Engineer: The target is a deazaflavin-dependent oxidoreductase of the nitroreductase family, from Actinomycetes: MERRTDRVMPPRYLASVNKVIVGLHRLGVPLPMQALTVPGRKSGVLRSTPVTPYEVDGRRYVVAGYAKSDWAKNARAAGRGELTRGRHRERVRLVALPVEERGRILREFPARVPRGVTMFLKAGTVANASPEAFAAAADRCAVFRIEPLD

The starting design is a 74-residue minibinder: MSEQARKILDALLDALVAYSEYVNNGEPSVEEVPENLAKAIYIYKNGESSEDVDPDDYDFDEDIDELFKWLESQ

This is the structural model for those sequences.
């Protein structure tokens, strides 16, 4: 708990990150990620997580590669969130996939989200960057399908 | 796009990557977020980068707004 308070980013820096996301979008700069905002399941404190939604067979997904990630637990409990890309905000439903459906989505991750692979490696979730290694991590990842809420 | 603008954009993207690491891996990256924001502002104000920039020297609310107004004019 006390270590967590050291990791809580001061609100002004969180606001600044959002300004950067909005500003880069206005400039037409391709962003590597969007912000997914979800309330903490116990505290109610809003947390924004950089995620990179990607499509598989016409549906959008987000992946949590760190099995102990608080944002993934919060997203599962809330079942919804808000995606922010610059000035655009989208309220979404977050549908957690059962383990047997995750592998198909995960194997696409390294090709679709190459910037995100390092986090999976650092967390030890995958042994390497191959589609097979990602699919094999199905029981250690959370995968959410993104559905429009509005 | 000028070299100055490109360096500013790189620093801003580095701040976003640092934020992603902070959220997913914890405290080692928390200082990198304001450090990269301050780096971007420094480049905007001075035209060149610096090895160490103190985030406390800047008002991120105002300075980031001014930085983006400048970038949009480029």
């Amino acid at each position: 708990m006390e270590r967590r308070t050291d990791r809580v980013m001061p609100p002004r820096y969180l606001a600044s990150v959002n300004k950067v996301i909005v500003g880069l979008h206005r400039l037409g700069v391709p962003l590597p990620m969007q912000a997914l905002t979800v309330p903490g399941r116990k505290s109610g404190v809003l947390r924004s997580t950089p995620v990179t939604p990607y499509e598989v067979d016409g549906r959008r997904y987000v992946v949590a590669g760190y099995a102990k990630s608080d944002w993934a637990k919060n997203a599962r409990a809330a079942g919804r969130g808000e995606l922010t890309r610059g000035r655009h905000r989208e309220r979404v439903r977050l549908v957690a996939l059962p383990v047997e459906e995750r592998g198909r989505i995960l194997r696409e991750f390294p090709a679709r989200v190459p910037r995100g692979v390092t986090m999976f490696l650092k967390a030890g979730t995958v042994a390497n960057a191959s589609p097979e290694a990602f699919a094999a991590a199905a029981d250690r990842c959370a995968v959410f399908r993104i559905e429009p809420l509005d | 796009m000028s070299e100055q603008a490109r360096k500013i954009l790189d620093a801003l993207l580095d701040a976003l990557v640092a934020y992603s690491e902070y959220v997913n891996n914890g405290e080692p990256s928390v200082e990198e977020v304001p450090e990269n924001l301050a780096k971007a502002i420094y480049i905007y104000k001075n035209g060149e980068s610096s090895e160490d920039v103190d985030p406390d020297d800047y008002d991120f609310d105002e300075d980031i707004d001014e930085l983006f107004k400048w970038l949009e004019s480029q």

Where do they meet?

Analyst: All structures and binding outcomes here are computed, not measured. Binder helix 1 lies across a largely hydrophobic surface, including target M9, V17, V20, I21, P32 and P50. Binder helix 3 follows the target helix from Y13 to L27, forming salt bridges with its K19 and R26. Each mutant is compared with the parent sequence, the best design so far.

Engineer: Evaluate the effect of L9W and D61Q on affinity.

Analyst: Predicted affinity decreases sharply. Binder L9 touches target V29, while binder D61 forms a salt bridge and backbone hydrogen bond with target K19. The mutant cannot be placed reliably, so its contacts offer no explanation.

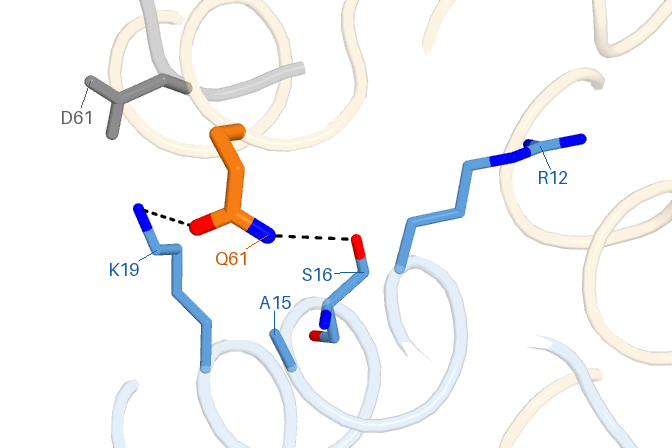
D61Q, with the old side chain gray, the new one orange, and target R12, A15, S16 and K19 blue. The close-ups each come from a single predicted structure, whose polar contacts are dashed; some don't hold up in repeat predictions, and the text doesn't count them.

Engineer: Would Y19G with D65Q make binding worse or better?

Analyst: Worse, by prediction. Binder Y19 covers target M9, L14 and V17, whereas glycine only grazes M9. D65Q removes a salt bridge to target K19. Either loss could matter.

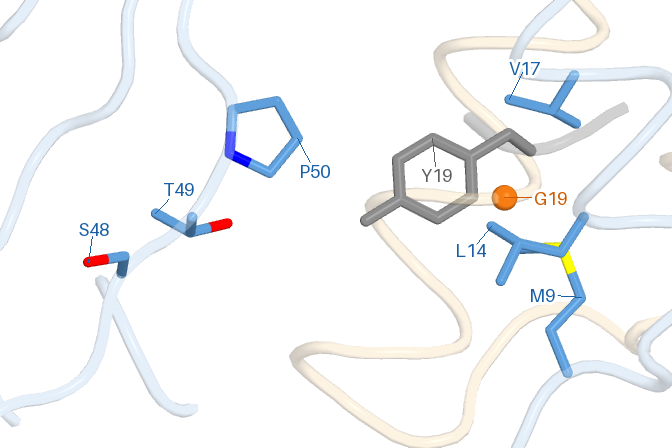
Y19G beside target M9, L14 and V17.

Engineer: Will Y22M and E72A let the binder engage more strongly?

Analyst: No, about as strongly in the model. Methionine gives up hydrogen bonds to the backbone of target R7, V8 and M9, and alanine loses the salt bridge to target R26. Those interactions appear dispensable here, though the parent sequence stays.

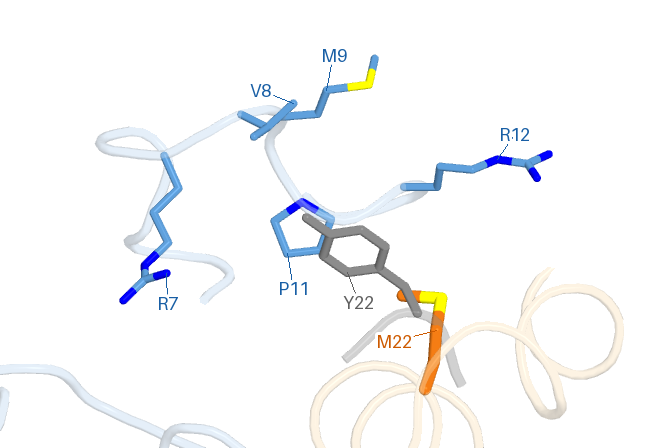
Y22M near target R7, V8 and M9.

Engineer: What would you expect E21F and P34R to do to binding?

Analyst: Probably strengthen it, the prediction says, and both substitutions carry forward. Binder E21 hardly reaches target K122, but phenylalanine settles against target M119, F120 and A123, a hydrophobic patch suited to its ring. Binder R34 adds a hydrogen bond to target Y13, despite approaching the positive target R12. Their contributions cannot be separated.

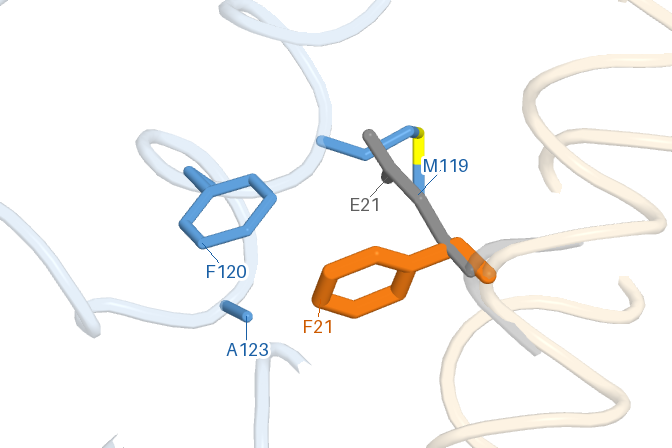
E21F by target M119, F120 and A123, with the old binder laid onto the new pose.

Engineer: Does the L16I, E27D mutant bind more tightly than the parent sequence?

Analyst: No, it is predicted to bind about as tightly, and is not kept. Isoleucine retains leucine's contacts with target V20, I21 and M33, losing P32. Binder position 27 goes from no steady contact to brushing target A123.

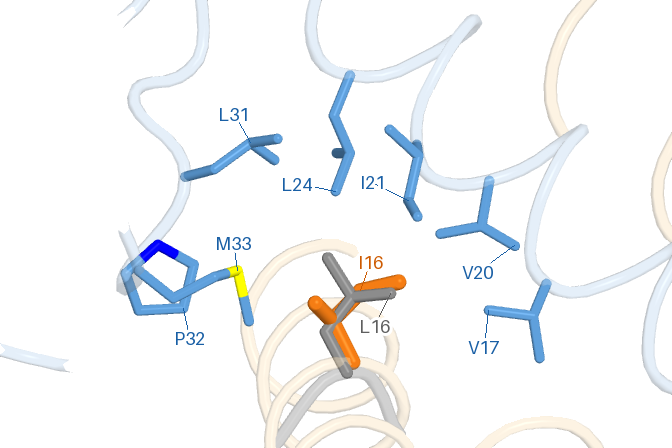
L16I among target V20, I21, P32 and M33.

Engineer: Evaluate L16I paired with A18L.

Analyst: Predicted affinity decreases. Isoleucine now holds only target V20 and M33, and binder L18 loses alanine's faint contact with target M119. Binder S20 also loses its hydrogen bond to the target P50 backbone. The earlier tolerance of L16I casts suspicion on A18L.

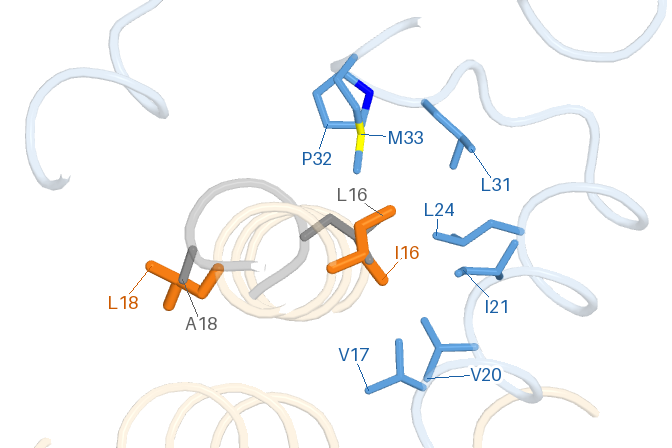
L16I and A18L, with target V20, I21, P32 and M33.

Engineer: Hypothetically, is binding worse or better with A18L and L37F?

Analyst: Worse, as modelled. Binder L18 now rests on target M119, and binder F37 meets target S16, V17 and V20, a surface leucine scarcely reaches. The added packing does not explain the decline, but both A18L mutants lose the binder S20 hydrogen bond, suggesting that bulk at 18 disturbs the helix's seating.

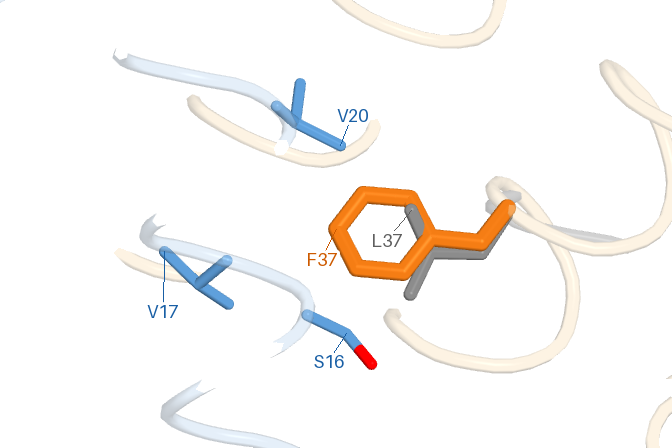
L37F facing target S16, V17 and V20.

Engineer: Will V23F and N25V give stronger engagement?

Analyst: No, predicted strength is similar, so the parent sequence stands. Phenylalanine adds target T49 to valine's contact with target P50. N25V trades a hydrogen bond to the target Y66 backbone for contact with target A123. Hydrogen bonds to target P50 also disappear, so gains may offset losses.

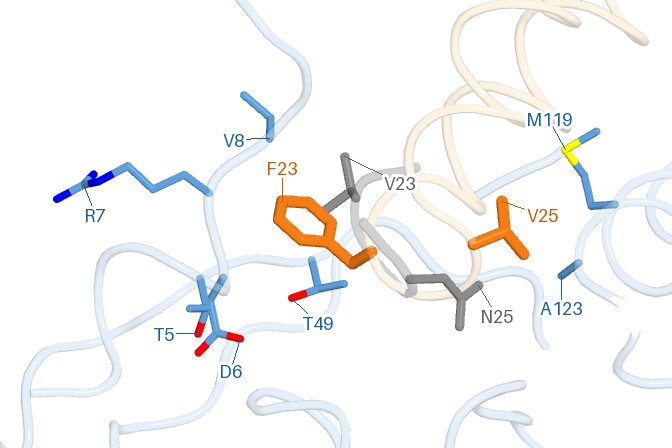
V23F and N25V, with target T49, M119 and A123.

Engineer: What should L16S and Y22R do to binding, if anything?

Analyst: The expectation is that they weaken it. Small, polar serine barely reaches the hydrophobic surface around target V20 and I21 that leucine covers. Arginine loses tyrosine's hydrogen bonds to target V8 and M9. Since an earlier mutant tolerates losing binder Y22, L16S seems the likelier cause.

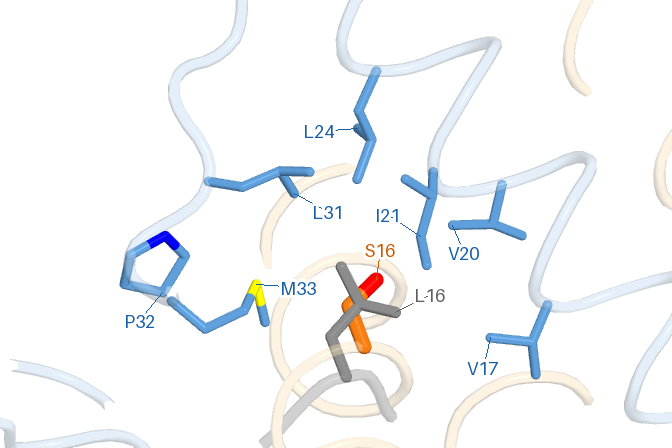
L16S opposite target V20, I21, L24 and M33.

Engineer: Does the N24S, E27I mutant bind more tightly?

Analyst: Yes, more tightly by prediction, and it becomes the parent sequence. Binder E27 has no steady partner, whereas isoleucine lies against target A123, plausibly extending the hydrophobic contact. Serine gives up asparagine's hydrogen bond to the target P50 backbone and sits lightly near target W71. Neither substitution is tested alone.

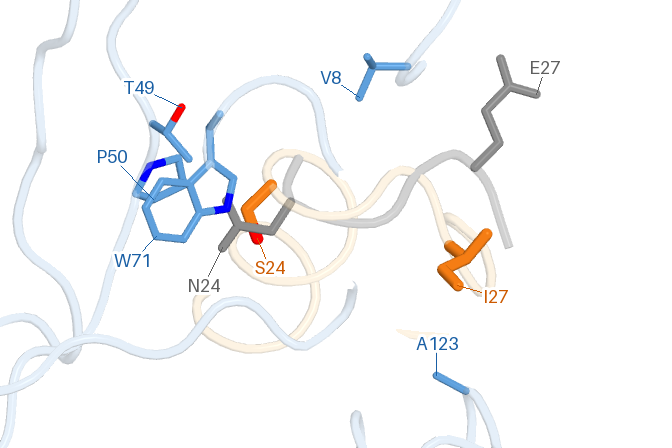
N24S and E27I, with target P50, W71 and A123.

Engineer: Evaluate the effect of V17M and I64L.

Analyst: Computed affinity increases, and both are kept. Methionine retains valine's contacts with target P32 and R115 and reaches G116 too, while binder L13 gains target V29. Binder L64 touches target S16, K19 and V20, just as isoleucine does. Methionine's longer, flexible chain may help, though a better fit at 64 is also possible.

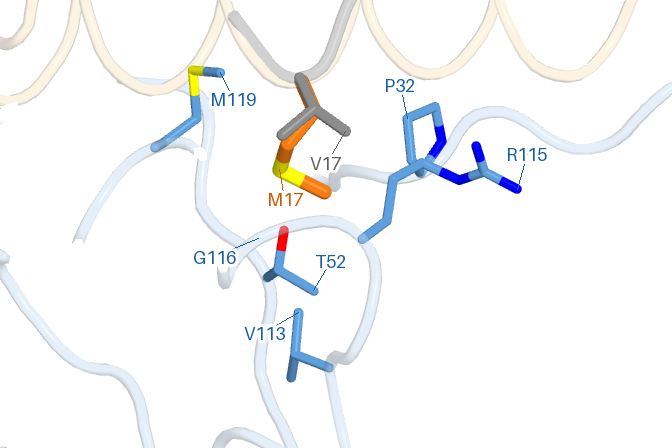
V17M beside target P32, R115 and G116.

Engineer: Would Y19I and P28M make binding worse or better?

Analyst: Much worse, in the prediction. Isoleucine still touches target M9 and V17, but methionine loses proline's hold on target M119, K122 and A123. Proline's rigidity may position the binder loop, although losing the tyrosine ring could also cost.

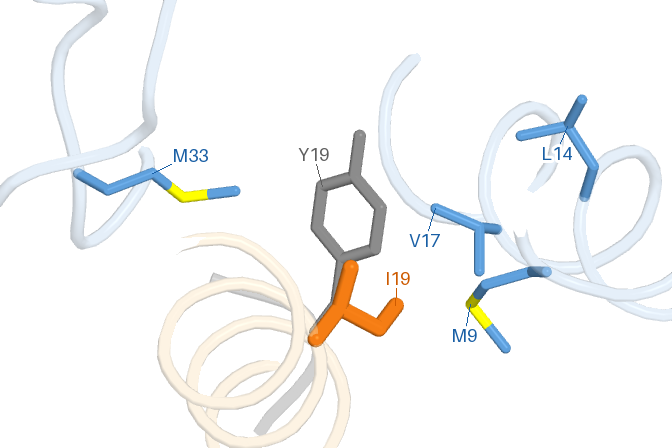
Y19I near target M9, L14, V17 and M33.

Engineer: Will S24K and I27T engage the target more strongly?

Analyst: No, less strongly as modelled. Lysine exchanges a backbone hydrogen bond with target W71 for bonds to target V63 and S69, while threonine nearly loses isoleucine's contact with target A123. Binder M17 also leaves target G116. The new polar contacts apparently cannot repay the lost packing.

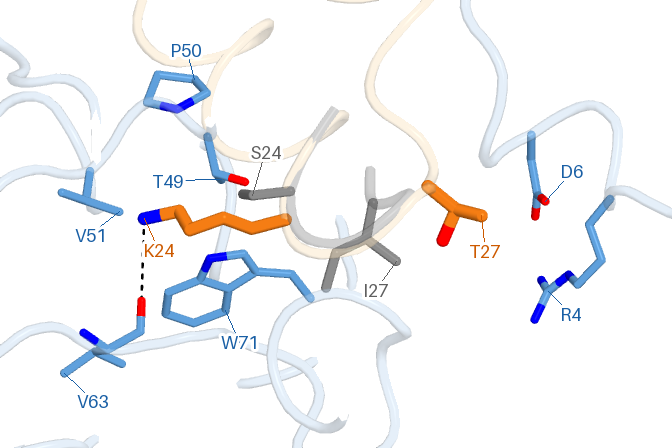
S24K and I27T, with target T49, V63 and W71.

Engineer: What do you expect from F21W with E32R?

Analyst: I expect weaker binding. Tryptophan keeps target M119 and F120 and adds G65 and A123. However, E32R replaces a salt bridge to target K122 with neighbouring positive charges, and that repulsion may outweigh the larger ring's contacts.

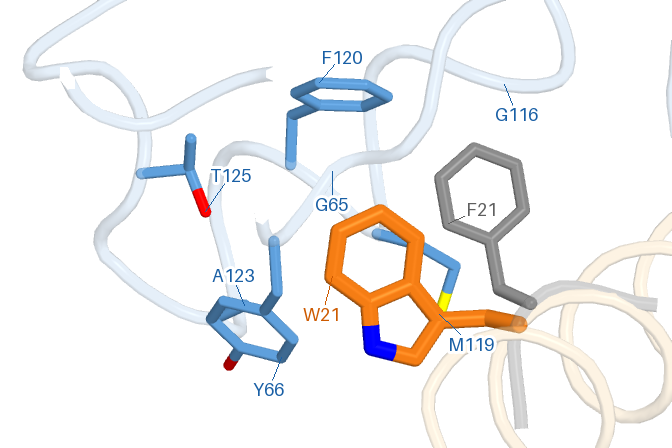
F21W among target G65, M119, F120 and A123.

Engineer: Does the L12I, F68V mutant bind more tightly than the parent sequence?

Analyst: No, far less tightly by prediction. Binder F68 spans target V20, G23 and L27, whereas valine only skims that helix. Binder I12 keeps target V20 and adds L24, so the missing ring is the more plausible cause.

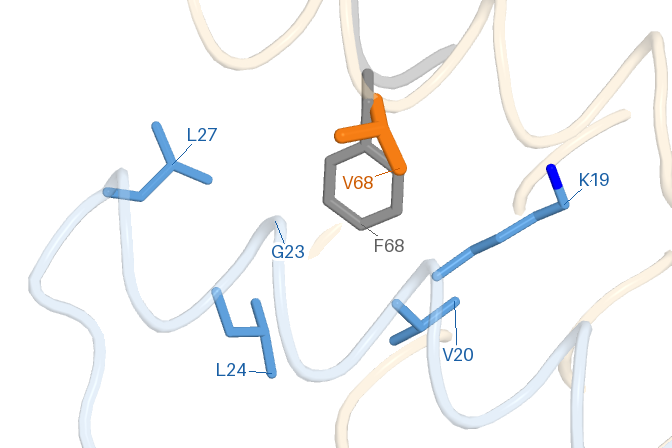
F68V facing target V20, G23 and L27.

Engineer: Evaluate M17E together with E32S.

Analyst: Predicted affinity falls steeply. Glutamate touches target R115 and G116 without forming a salt bridge, and binder positions 13, 16 and 17 all lose target P32. Charge seems poorly suited to this spot. E32S also reduces the salt bridge with target K122 to a hydrogen bond.

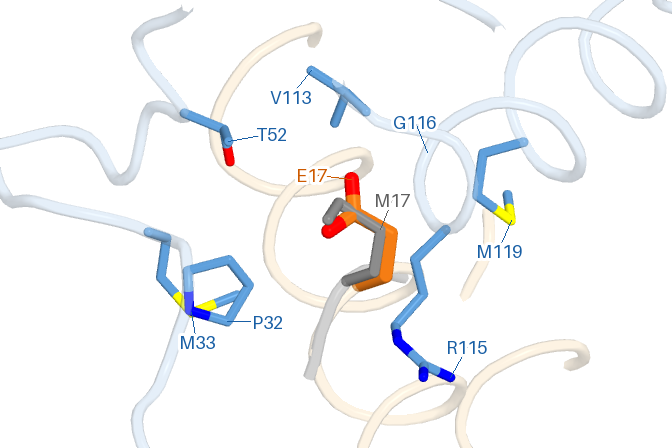
M17E near target P32, R115 and G116.

Engineer: Would L16H and E35A be worse or better for binding?

Analyst: Far worse, as computed. Histidine keeps target I21 but trades V20 and P32 for L31 and M33, putting a polar ring in hydrophobic surroundings. E35A removes another salt bridge to target K122. Both may contribute.

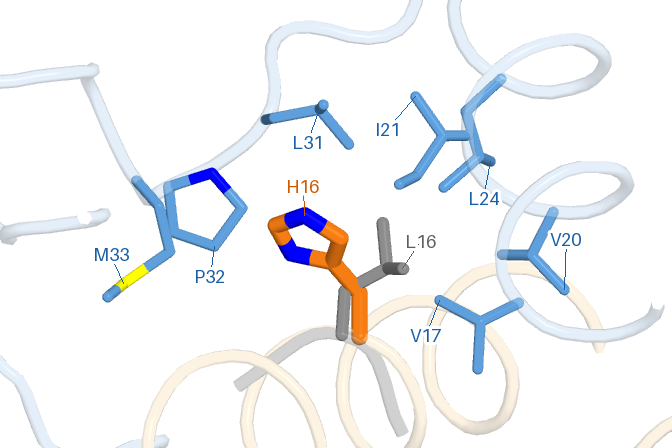
L16H among target V20, I21, L31, P32 and M33.

Engineer: Will L12A and A18K strengthen engagement?

Analyst: No, predicted binding is much weaker. Alanine nearly loses leucine's contact with target V20. Lysine still touches target M119, but the binder shifts, and its N25 loses a hydrogen bond to the target G65 backbone. That fits crowding at 18, lost packing at 12, or both.

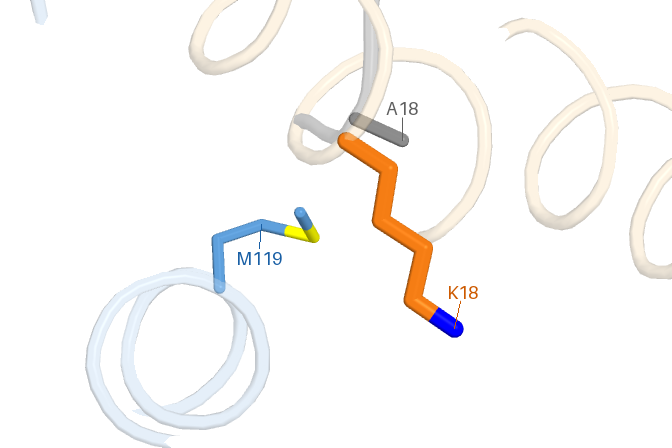
A18K beside target M119.

Engineer: Which design is best overall?

Analyst: The one carrying V17M, E21F, N24S, E27I, P34R and I64L has a confidently modelled interface and is predicted to bind far better than the start: MSEQARKILDALLDALMAYSFYVSNGIPSVEEVRENLAKAIYIYKNGESSEDVDPDDYDFDEDLDELFKWLESQ

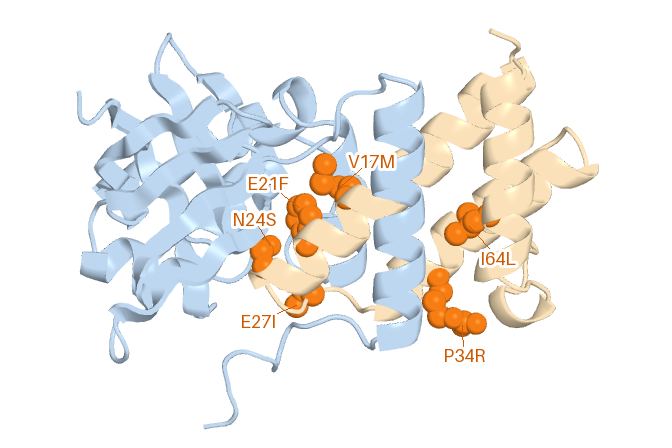
The final complex, with the target pale blue, the binder pale orange and the changed side chains as orange spheres.

Engineer: What does this target want from a binder?

Analyst: The predictions favor broad hydrophobic coverage, though paired substitutions make each position's role an inference. Binder L12, L16, L64 and F68 cover the surface around target V20, binder Y19 meets target M9, and binder M17 spans target P32 and G116. Binder F21, I27 and P28 supply an aromatic ring, a branched chain and a rigid loop for the patch around target M119 and A123.

They also favor acidic binder residues at 32 and 35 facing target K122, and at 61 and 65 facing target K19. Small side chains suit binder positions 18 and 24, and a hydrogen-bond donor may help at 34. On the binder, they argue against polar residues at 16, negative charge at 17, positive charge at 32, bulk at 18, and shrinking 12, 19 or 68.